A phenylalanine on a helix of HPr, a bacterial phosphocarrier protein, presented a broad aromatic face at the site where a nanobody was modelled. Leucines lay nearby, along with polar and charged side chains. The structures and binding effects described here were all computed, and none was measured.

Target sequence: MPQQRVVRSIIVADPQGLHLRQAAECARVAAQFQCQISLKYGDRQAEDCRSPFDILQLGAGYGAEIIIEAVGPDAEQAVREIADILTSSYPA

Starting nanobody: QVQLVESGGGLVQTGDSLRLSCAASGRTFSIDVMGWFRQAPGKERELVAAIMWDGDSTYYADFAKGRFTISRDNAKNMLYLRMSSLKPEDTAVYYCAAIGEDNKGDWRTDPDYWGQGTQVTVSS

Predicted complex (target, then binder):
């Protein structure tokens, strides 16, 4: 299968910024895919989206622009699902 | 709602190993992260290591990498810190800390729950 490289920019929608629950969900979802997924915020990068602590260390607040990059056979679906998590408001 | 009690501190020599334990009780099902902090005399409290309470992801401060290991036993509600190759600069009060599901602060500085601390002293 051809390897895919997908890059997408999203805006953090939760008023509290990226928080532990979102980071944990990203890590769980990322583990389901066979691509390398990274997140970038300004000069900071989480090289392995499977570590909630690395995601949190980005320090992304409300309105932060995050660049999602995935490389691998399922990269497009992975980016879509990670983007959905990162753009969620925390629902009741 | 969560109580944390540390044990295992003491006086040791440079190069020794020591294991700290932290017993958690109360609403432990609501904990997301457990961690160890330390505070040396005259210094700010600093994060040593953290672990996801419902997973295996860990974090270590640079000074701890390769020498310290954080682990947990959820069946016993215990958190551990194994410290090896101890140095005099590791002398500090070590605190167990927990971050609950409703936490609104910074996980690196604002845990919800703290233990009383256990003294670790490493002599030359």
């Amino acid at each position: 299968m051809p390897q895919q490289r997908v890059v997408r920019s999203i805006i953090v929608a939760d008023p509290q910024g990226l928080h532990l629950r979102q980071a944990a969900e990203c890590a769980r979802v990322a583990a389901q895919f066979q691509c390398q997924i990274s997140l970038k915020y300004g000069d900071r990068q989480a090289e392995d989206c499977r570590s909630p602590f690395d995601i949190l260390q980005l320090g992304a607040g409300y309105g932060a622009e995050i660049i999602i990059e995935a490389v691998g056979p399922d990269a497009e679906q992975a980016v879509r699902e990670i983007a959905d998590i990162l753009t969620s408001s925390y629902p009741a | 709602q969560v109580q944390l009690v540390e044990s295992g501190g003491g006086l040791v020599q440079t190069g020794d190993s020591l294991r700290l334990s932290c017993a958690a009780s109360g609403r432990t099902f609501s904990i997301d992260v457990m961690g160890w902090f330390r505070q040396a005399p005259g210094k700010e409290r600093e994060l040593v290591a953290a672990i996801m309470w419902d997973g295996d992801s860990t974090y270590y401060a640079d000074f701890a990498k390769g020498r310290f290991t954080i682990s947990r036993d959820n069946a016993k509600n215990m958190l551990y810190l194994r410290m090896s190759s101890l140095k005099p600069e590791d002398t500090a009060v070590y605190y167990c800390a927990a971050i609950g599901e409703d936490n609104k602060g910074d996980w690196r500085t604002d845990p919800d729950y703290w233990g009383q601390g256990t003294q670790v002293t490493v002599s030359s």

Residues are numbered sequentially along each chain, not by an antibody scheme. Initially, the nanobody's A50, M52, S57 and Y59 in CDR2, V33 in CDR1 and W107 in CDR3 gathered around that phenylalanine, target F53. Its D32, V33 and M52 met target L20. Each new design was made from, and compared with, the best so far, called the working design.

## Design 1: D102E

D102 in CDR3 had no steady contact with HPr. Lengthening it to glutamate was predicted to be tolerated, with no real gain, so the starting sequence stayed. The variant could not be placed reliably on the target, leaving the glutamate's role unknown.

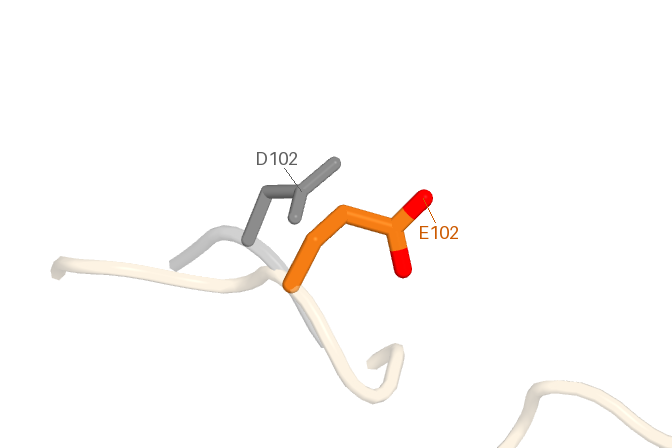
D102E, with no target residue near enough to draw; close-ups show the old side chain in gray, the new in orange and target residues in blue. These views use one predicted model apiece and draw its polar contacts as dashes; a bond that most other predictions lack is treated as absent in the text.

## Design 2: D32E/A50L/D54A

D32 lay against target L20 and A50 against target F53, while D54 had no lasting partner. Together the mutations were predicted to boost binding, and this became the working design.

E32 and L50 kept the same partners, and A54 remained free. Elsewhere, the nanobody's I99 reached target L20, D102 formed a salt bridge with target R21, and K104 met target Q16. Leucine may have covered the F53 ring more fully than alanine, but no single mutation could be credited.

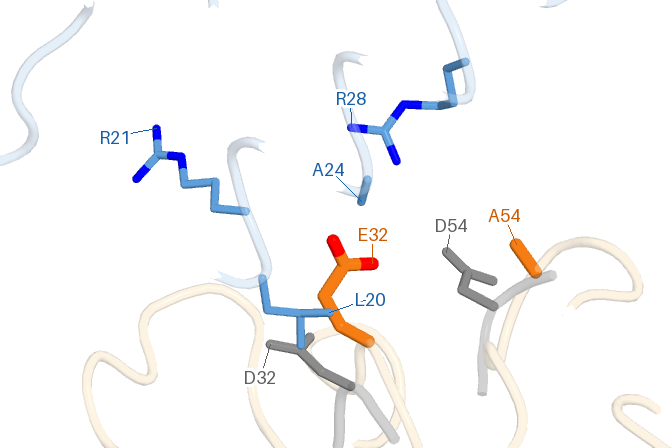
D32E and D54A with target L20, R21, A24 and R28.

## Design 3: Y59S

Y59 in CDR2 rested on target F53 and Q57. With serine there, predicted binding was much weaker, and no dependable pose emerged. Serine was probably too small to replace the surface that the ring had offered both residues.

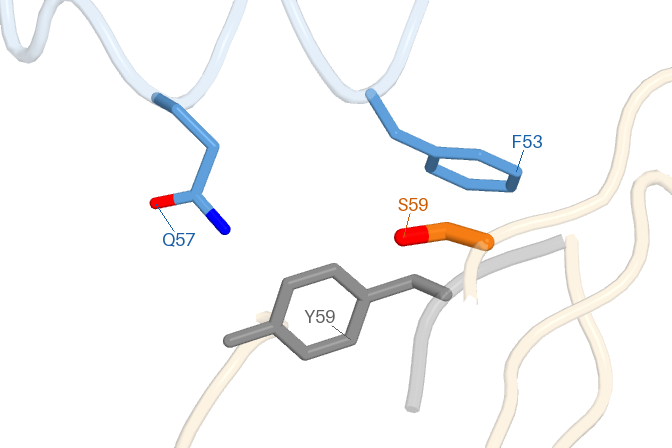
Y59S with target F53 and Q57.

## Design 4: I99V

I99 in CDR3 made a nonpolar contact with target L20. Trimming it to valine was predicted to diminish binding. The variant's placement was uncertain, but a side chain one carbon smaller may have fallen short of the leucine.

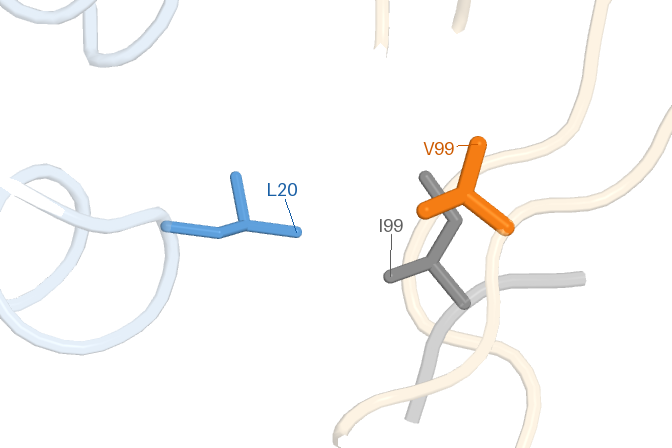
I99V with target L20.

## Design 5: T58L/Y59H/W107I

T58 only grazed target F53, Y59 touched target F53 and Q57, and W107 spanned target F53, L56 and Q57. The combination was predicted to be tolerated but did not displace the working design.

L58 stayed peripheral, H59 held F53, and I107 held F53 and L56. Neither H59 nor I107 reached Q57, and the nanobody's I99 left target L20. Preserving cover over F53 and L56 may have been enough, although gains and losses could also have cancelled.

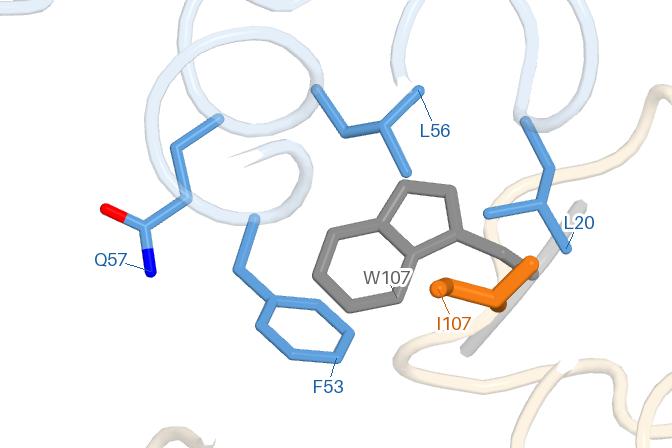
W107I with target L20, F53, L56 and Q57.

## Design 6: K104M

K104 in CDR3 formed a salt bridge with target D14, lay along target Q16, H19 and Y90, and hydrogen-bonded to the Y90 backbone. Methionine left predicted binding essentially unchanged, and lysine was retained.

M104 kept only the packing with Q16 and H19. The polar bonds apparently added little, perhaps because water competes well for such groups at a protein surface.

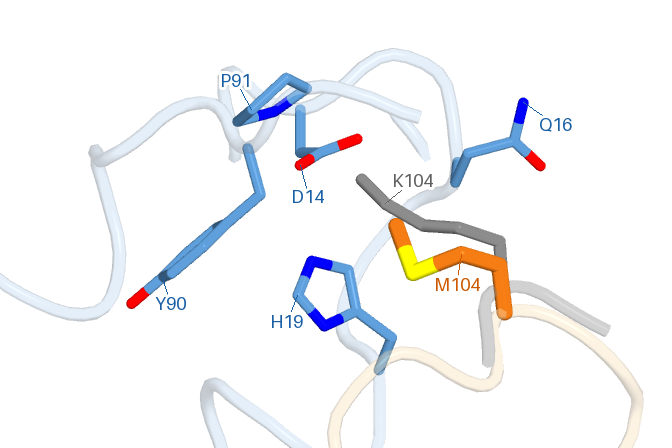
K104M with target D14, Q16, H19, Y90 and P91.

## Design 7: W107N

The large indole of W107 covered target F53, L56 and Q57. Asparagine was predicted to be severely damaging and gave no trustworthy pose. A small polar amide was probably a poor partner for the phenylalanine and leucine, which isoleucine had still contacted in design 5.

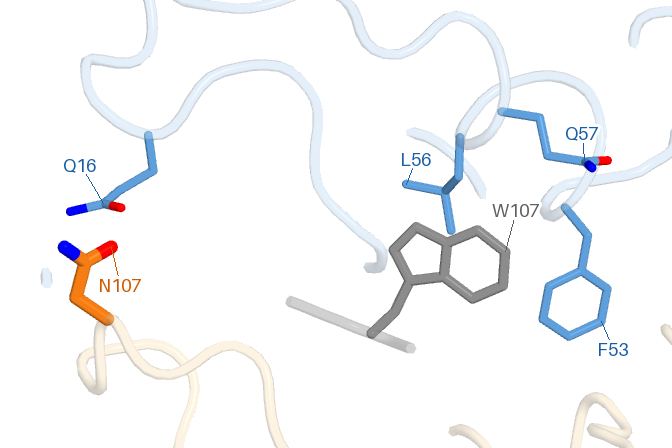
W107N, laid onto the earlier design's pose, with target Q16, F53, L56 and Q57.

## Design 8: I51W/M52I/E101H

I51 brushed target F53, M52 sat against target P52 and F53, and E101 was marginally in touch with target R21. The predicted effect was strongly negative, and the binding mode was unresolved. Branched isoleucine may have fitted less well than flexible methionine, but the added bulk at 51 or the lost charge at 101 could equally have been responsible.

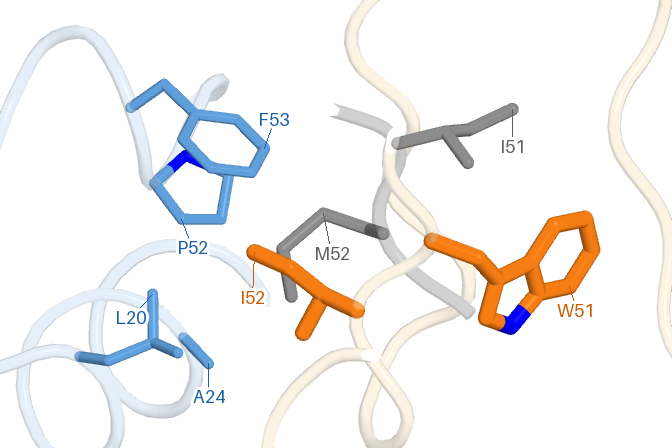
M52I and I51W with target L20, A24, P52 and F53.

## Design 9: L50A/A54S/K104Y

L50 contacted target F53, A54 had no steady partner, and K104 engaged target D14, Q16, H19 and Y90. Predicted binding was weaker for this design.

A50 still touched F53, and S54 stayed free. Y104 packed against Q16, H19 and Y90 and hydrogen-bonded to the target's P91 backbone, but lacked the salt bridge. The nanobody's W107 lost target Q57. Thinner coverage of F53 by alanine would agree with design 2, though neither design isolated position 50.

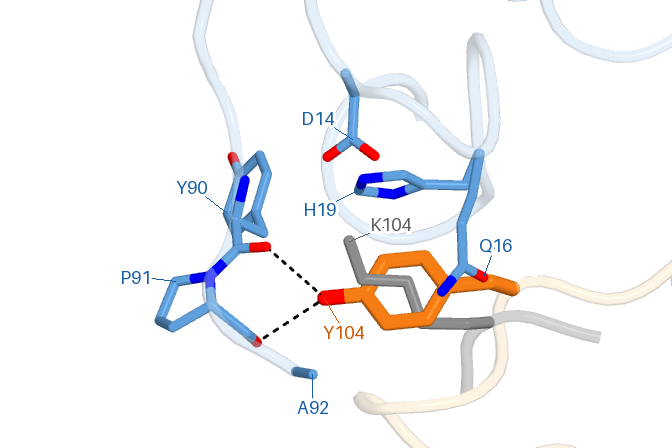
K104Y with target D14, Q16, H19, Y90, P91 and A92.

## Design 10: L50I/Y59D

Both L50 and Y59 bordered target F53, and Y59 also reached target Q57. The pair was predicted to diminish binding sharply, and no reliable complex was obtained. Aspartate removed a ring and brought charge toward a nonpolar surface, a plausible cause given Y59S, but isoleucine may have contributed.

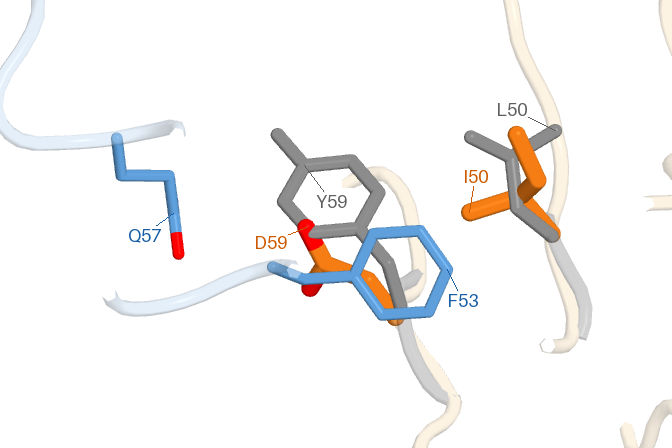
Y59D and L50I, laid onto the earlier design's pose, with target F53 and Q57.

## Design 11: G100R

G100 in CDR3 made only glancing contact with target L20. Arginine was predicted to be tolerated, without benefit, and was not adopted.

R100 was just as peripheral, and the salt bridge from nanobody D102 to target R21 disappeared. The position seemed to have room for a long side chain, and that bridge seemed dispensable.

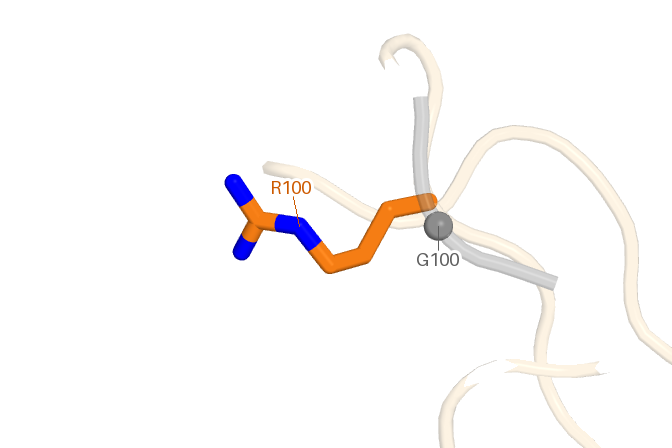
G100R, with no target residue close enough to be drawn.

## Design 12: S57L/I99W

S57 adjoined target F53, and I99 adjoined target L20. Enlarging both was predicted to be highly damaging, and the pose became uncertain. Hydrophobic side chains help only where they fit, and either of these may have crowded the interface.

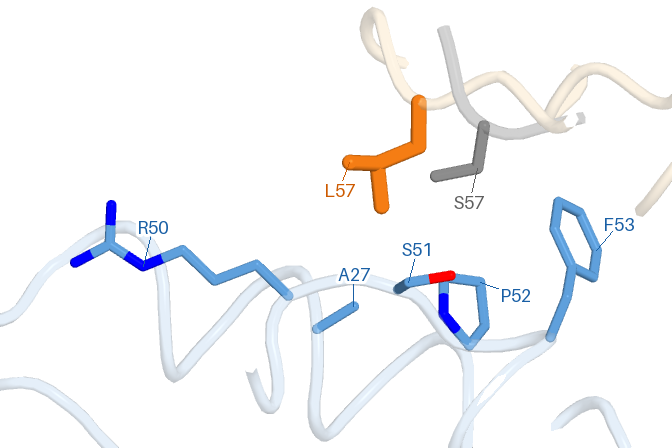
S57L with target A27, R50, S51, P52 and F53.

## Design 13: T58I/Y59G/I99L

T58 skirted target F53, Y59 leaned on target F53 and Q57, and I99 met target L20. Predicted binding was far weaker, with no well-defined pose. Losing the ring at 59 fitted the pattern of serine and aspartate, but the accompanying mutations could not be judged separately.

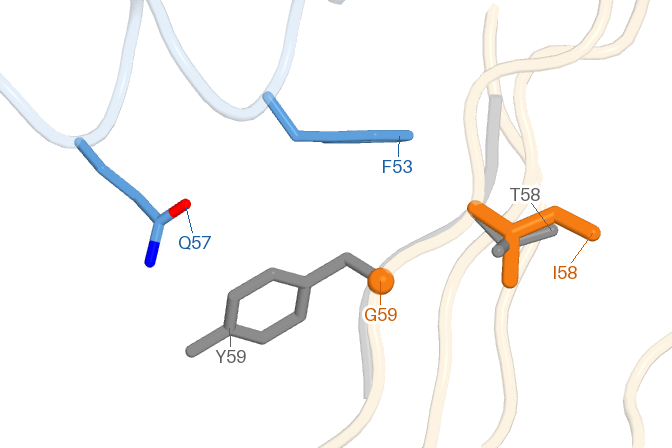
Y59G and T58I, laid onto the earlier design's pose, with target F53 and Q57.

## Design 14: I99M/G100R

I99 pressed on target L20, which G100 scarcely reached. These mutations were predicted to be advantageous, and both entered the working design.

M99 retained the L20 contact, R100 remained marginal, and nanobody D102 again lost its bridge to target R21. Since G100R alone had been neutral, methionine was the likely source of the gain, at least alongside arginine. Its long, unbranched chain may have settled against L20 more readily than the branched or bulky alternatives.

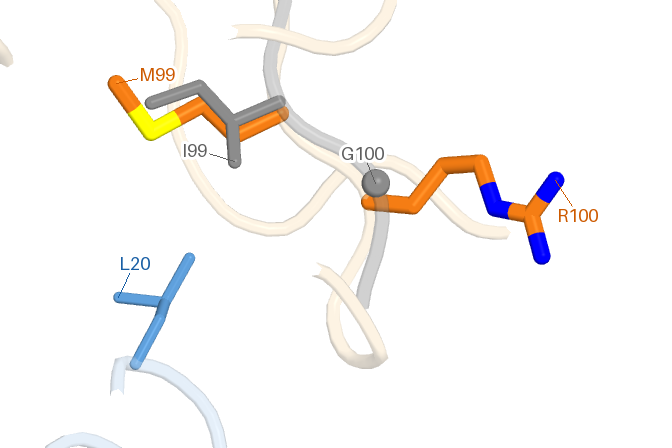
I99M and G100R with target L20.

## Design 15: W107F

W107 still lay across target F53, L56 and Q57. Phenylalanine had a large negative predicted effect, and the variant could not be positioned with confidence. Aromatic character alone was evidently insufficient. Size was no full explanation either, because isoleucine had been tolerated in design 5, albeit with other mutations; shape or context may have mattered.

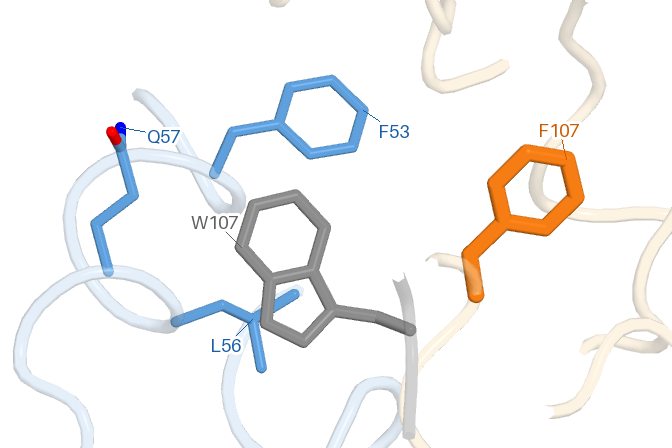
W107F, laid onto the earlier design's pose, with target F53, L56 and Q57.

## Design 16: L50I

L50, which packed against target F53, was now exchanged for its isomer with no other mutation. This was predicted to diminish binding, so leucine stayed.

I50 still touched F53, and the contacts did not explain the loss. Branching closer to the backbone may have worsened the fit.

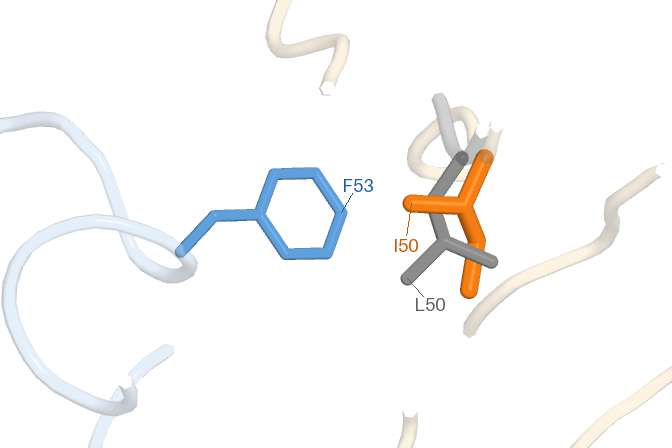
L50I with target F53.

## Design 17: I51Y

I51 in CDR2 had only a slight contact with target F53. Tyrosine was predicted to boost binding greatly and was carried forward.

Y51 itself hardly touched F53. However, the nanobody's M52 gained target A24 and A54 gained target A24 and R28, while V33 lost F53. The effect was probably indirect, with tyrosine reseating CDR2 against the helix bearing A24. Tryptophan in design 8 had come with other mutations, so it offered no clean comparison.

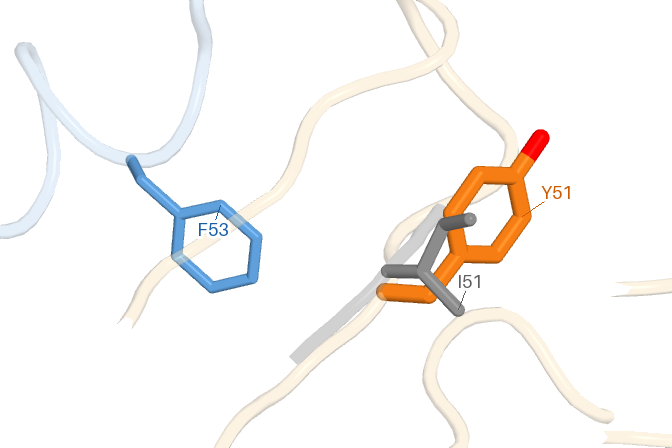
I51Y with target F53.

## The resulting nanobody

Design 17 was the best overall. It carried D32E/A50L/I51Y/D54A/I99M/G100R, had a confidently modelled interface, and was predicted to bind far more strongly than the start.

Final nanobody: QVQLVESGGGLVQTGDSLRLSCAASGRTFSIEVMGWFRQAPGKERELVALYMWAGDSTYYADFAKGRFTISRDNAKNMLYLRMSSLKPEDTAVYYCAAMREDNKGDWRTDPDYWGQGTQVTVSS

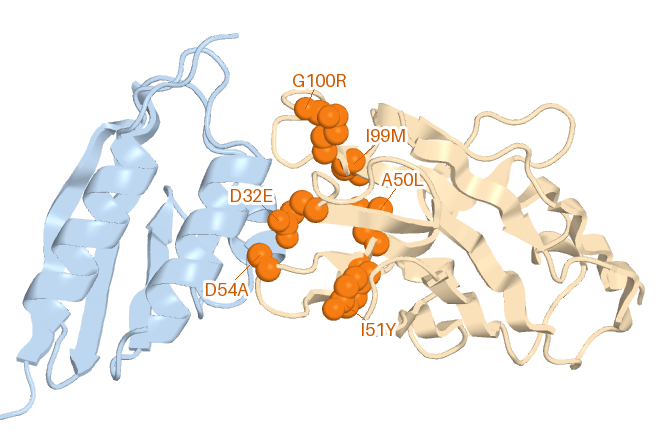
The whole final complex, with the target pale blue, the nanobody pale orange and side chains that differ from the start as orange spheres.

## What the predictions favored

The predictions favored close-fitting cover over target F53, supplied by nanobody L50, M52, S57, Y59 and W107, with W107 extending to target L56 and Q57. Leucine was preferred to isoleucine at 50. Position 59 appeared to need a ring, and tryptophan was the safest choice at 107. Target L20 was met by E32, V33 and M99, with flexible methionine the favored residue at 99. Tyrosine at 51 seemed to help by positioning its neighbors.

Around this core, nanobody E32 and E101 formed salt bridges with target R28, although their individual value was untested and E101 also lay near the like-charged target E25. The bridges to target D14 and R21 could be lost at little predicted cost.

The predictions argued against small or acidic residues at nanobody position 59, asparagine or phenylalanine at 107, valine at 99, and enlarging 57 and 99 together. Around target F53 and L20, side-chain shape appeared to matter as much as hydrophobicity.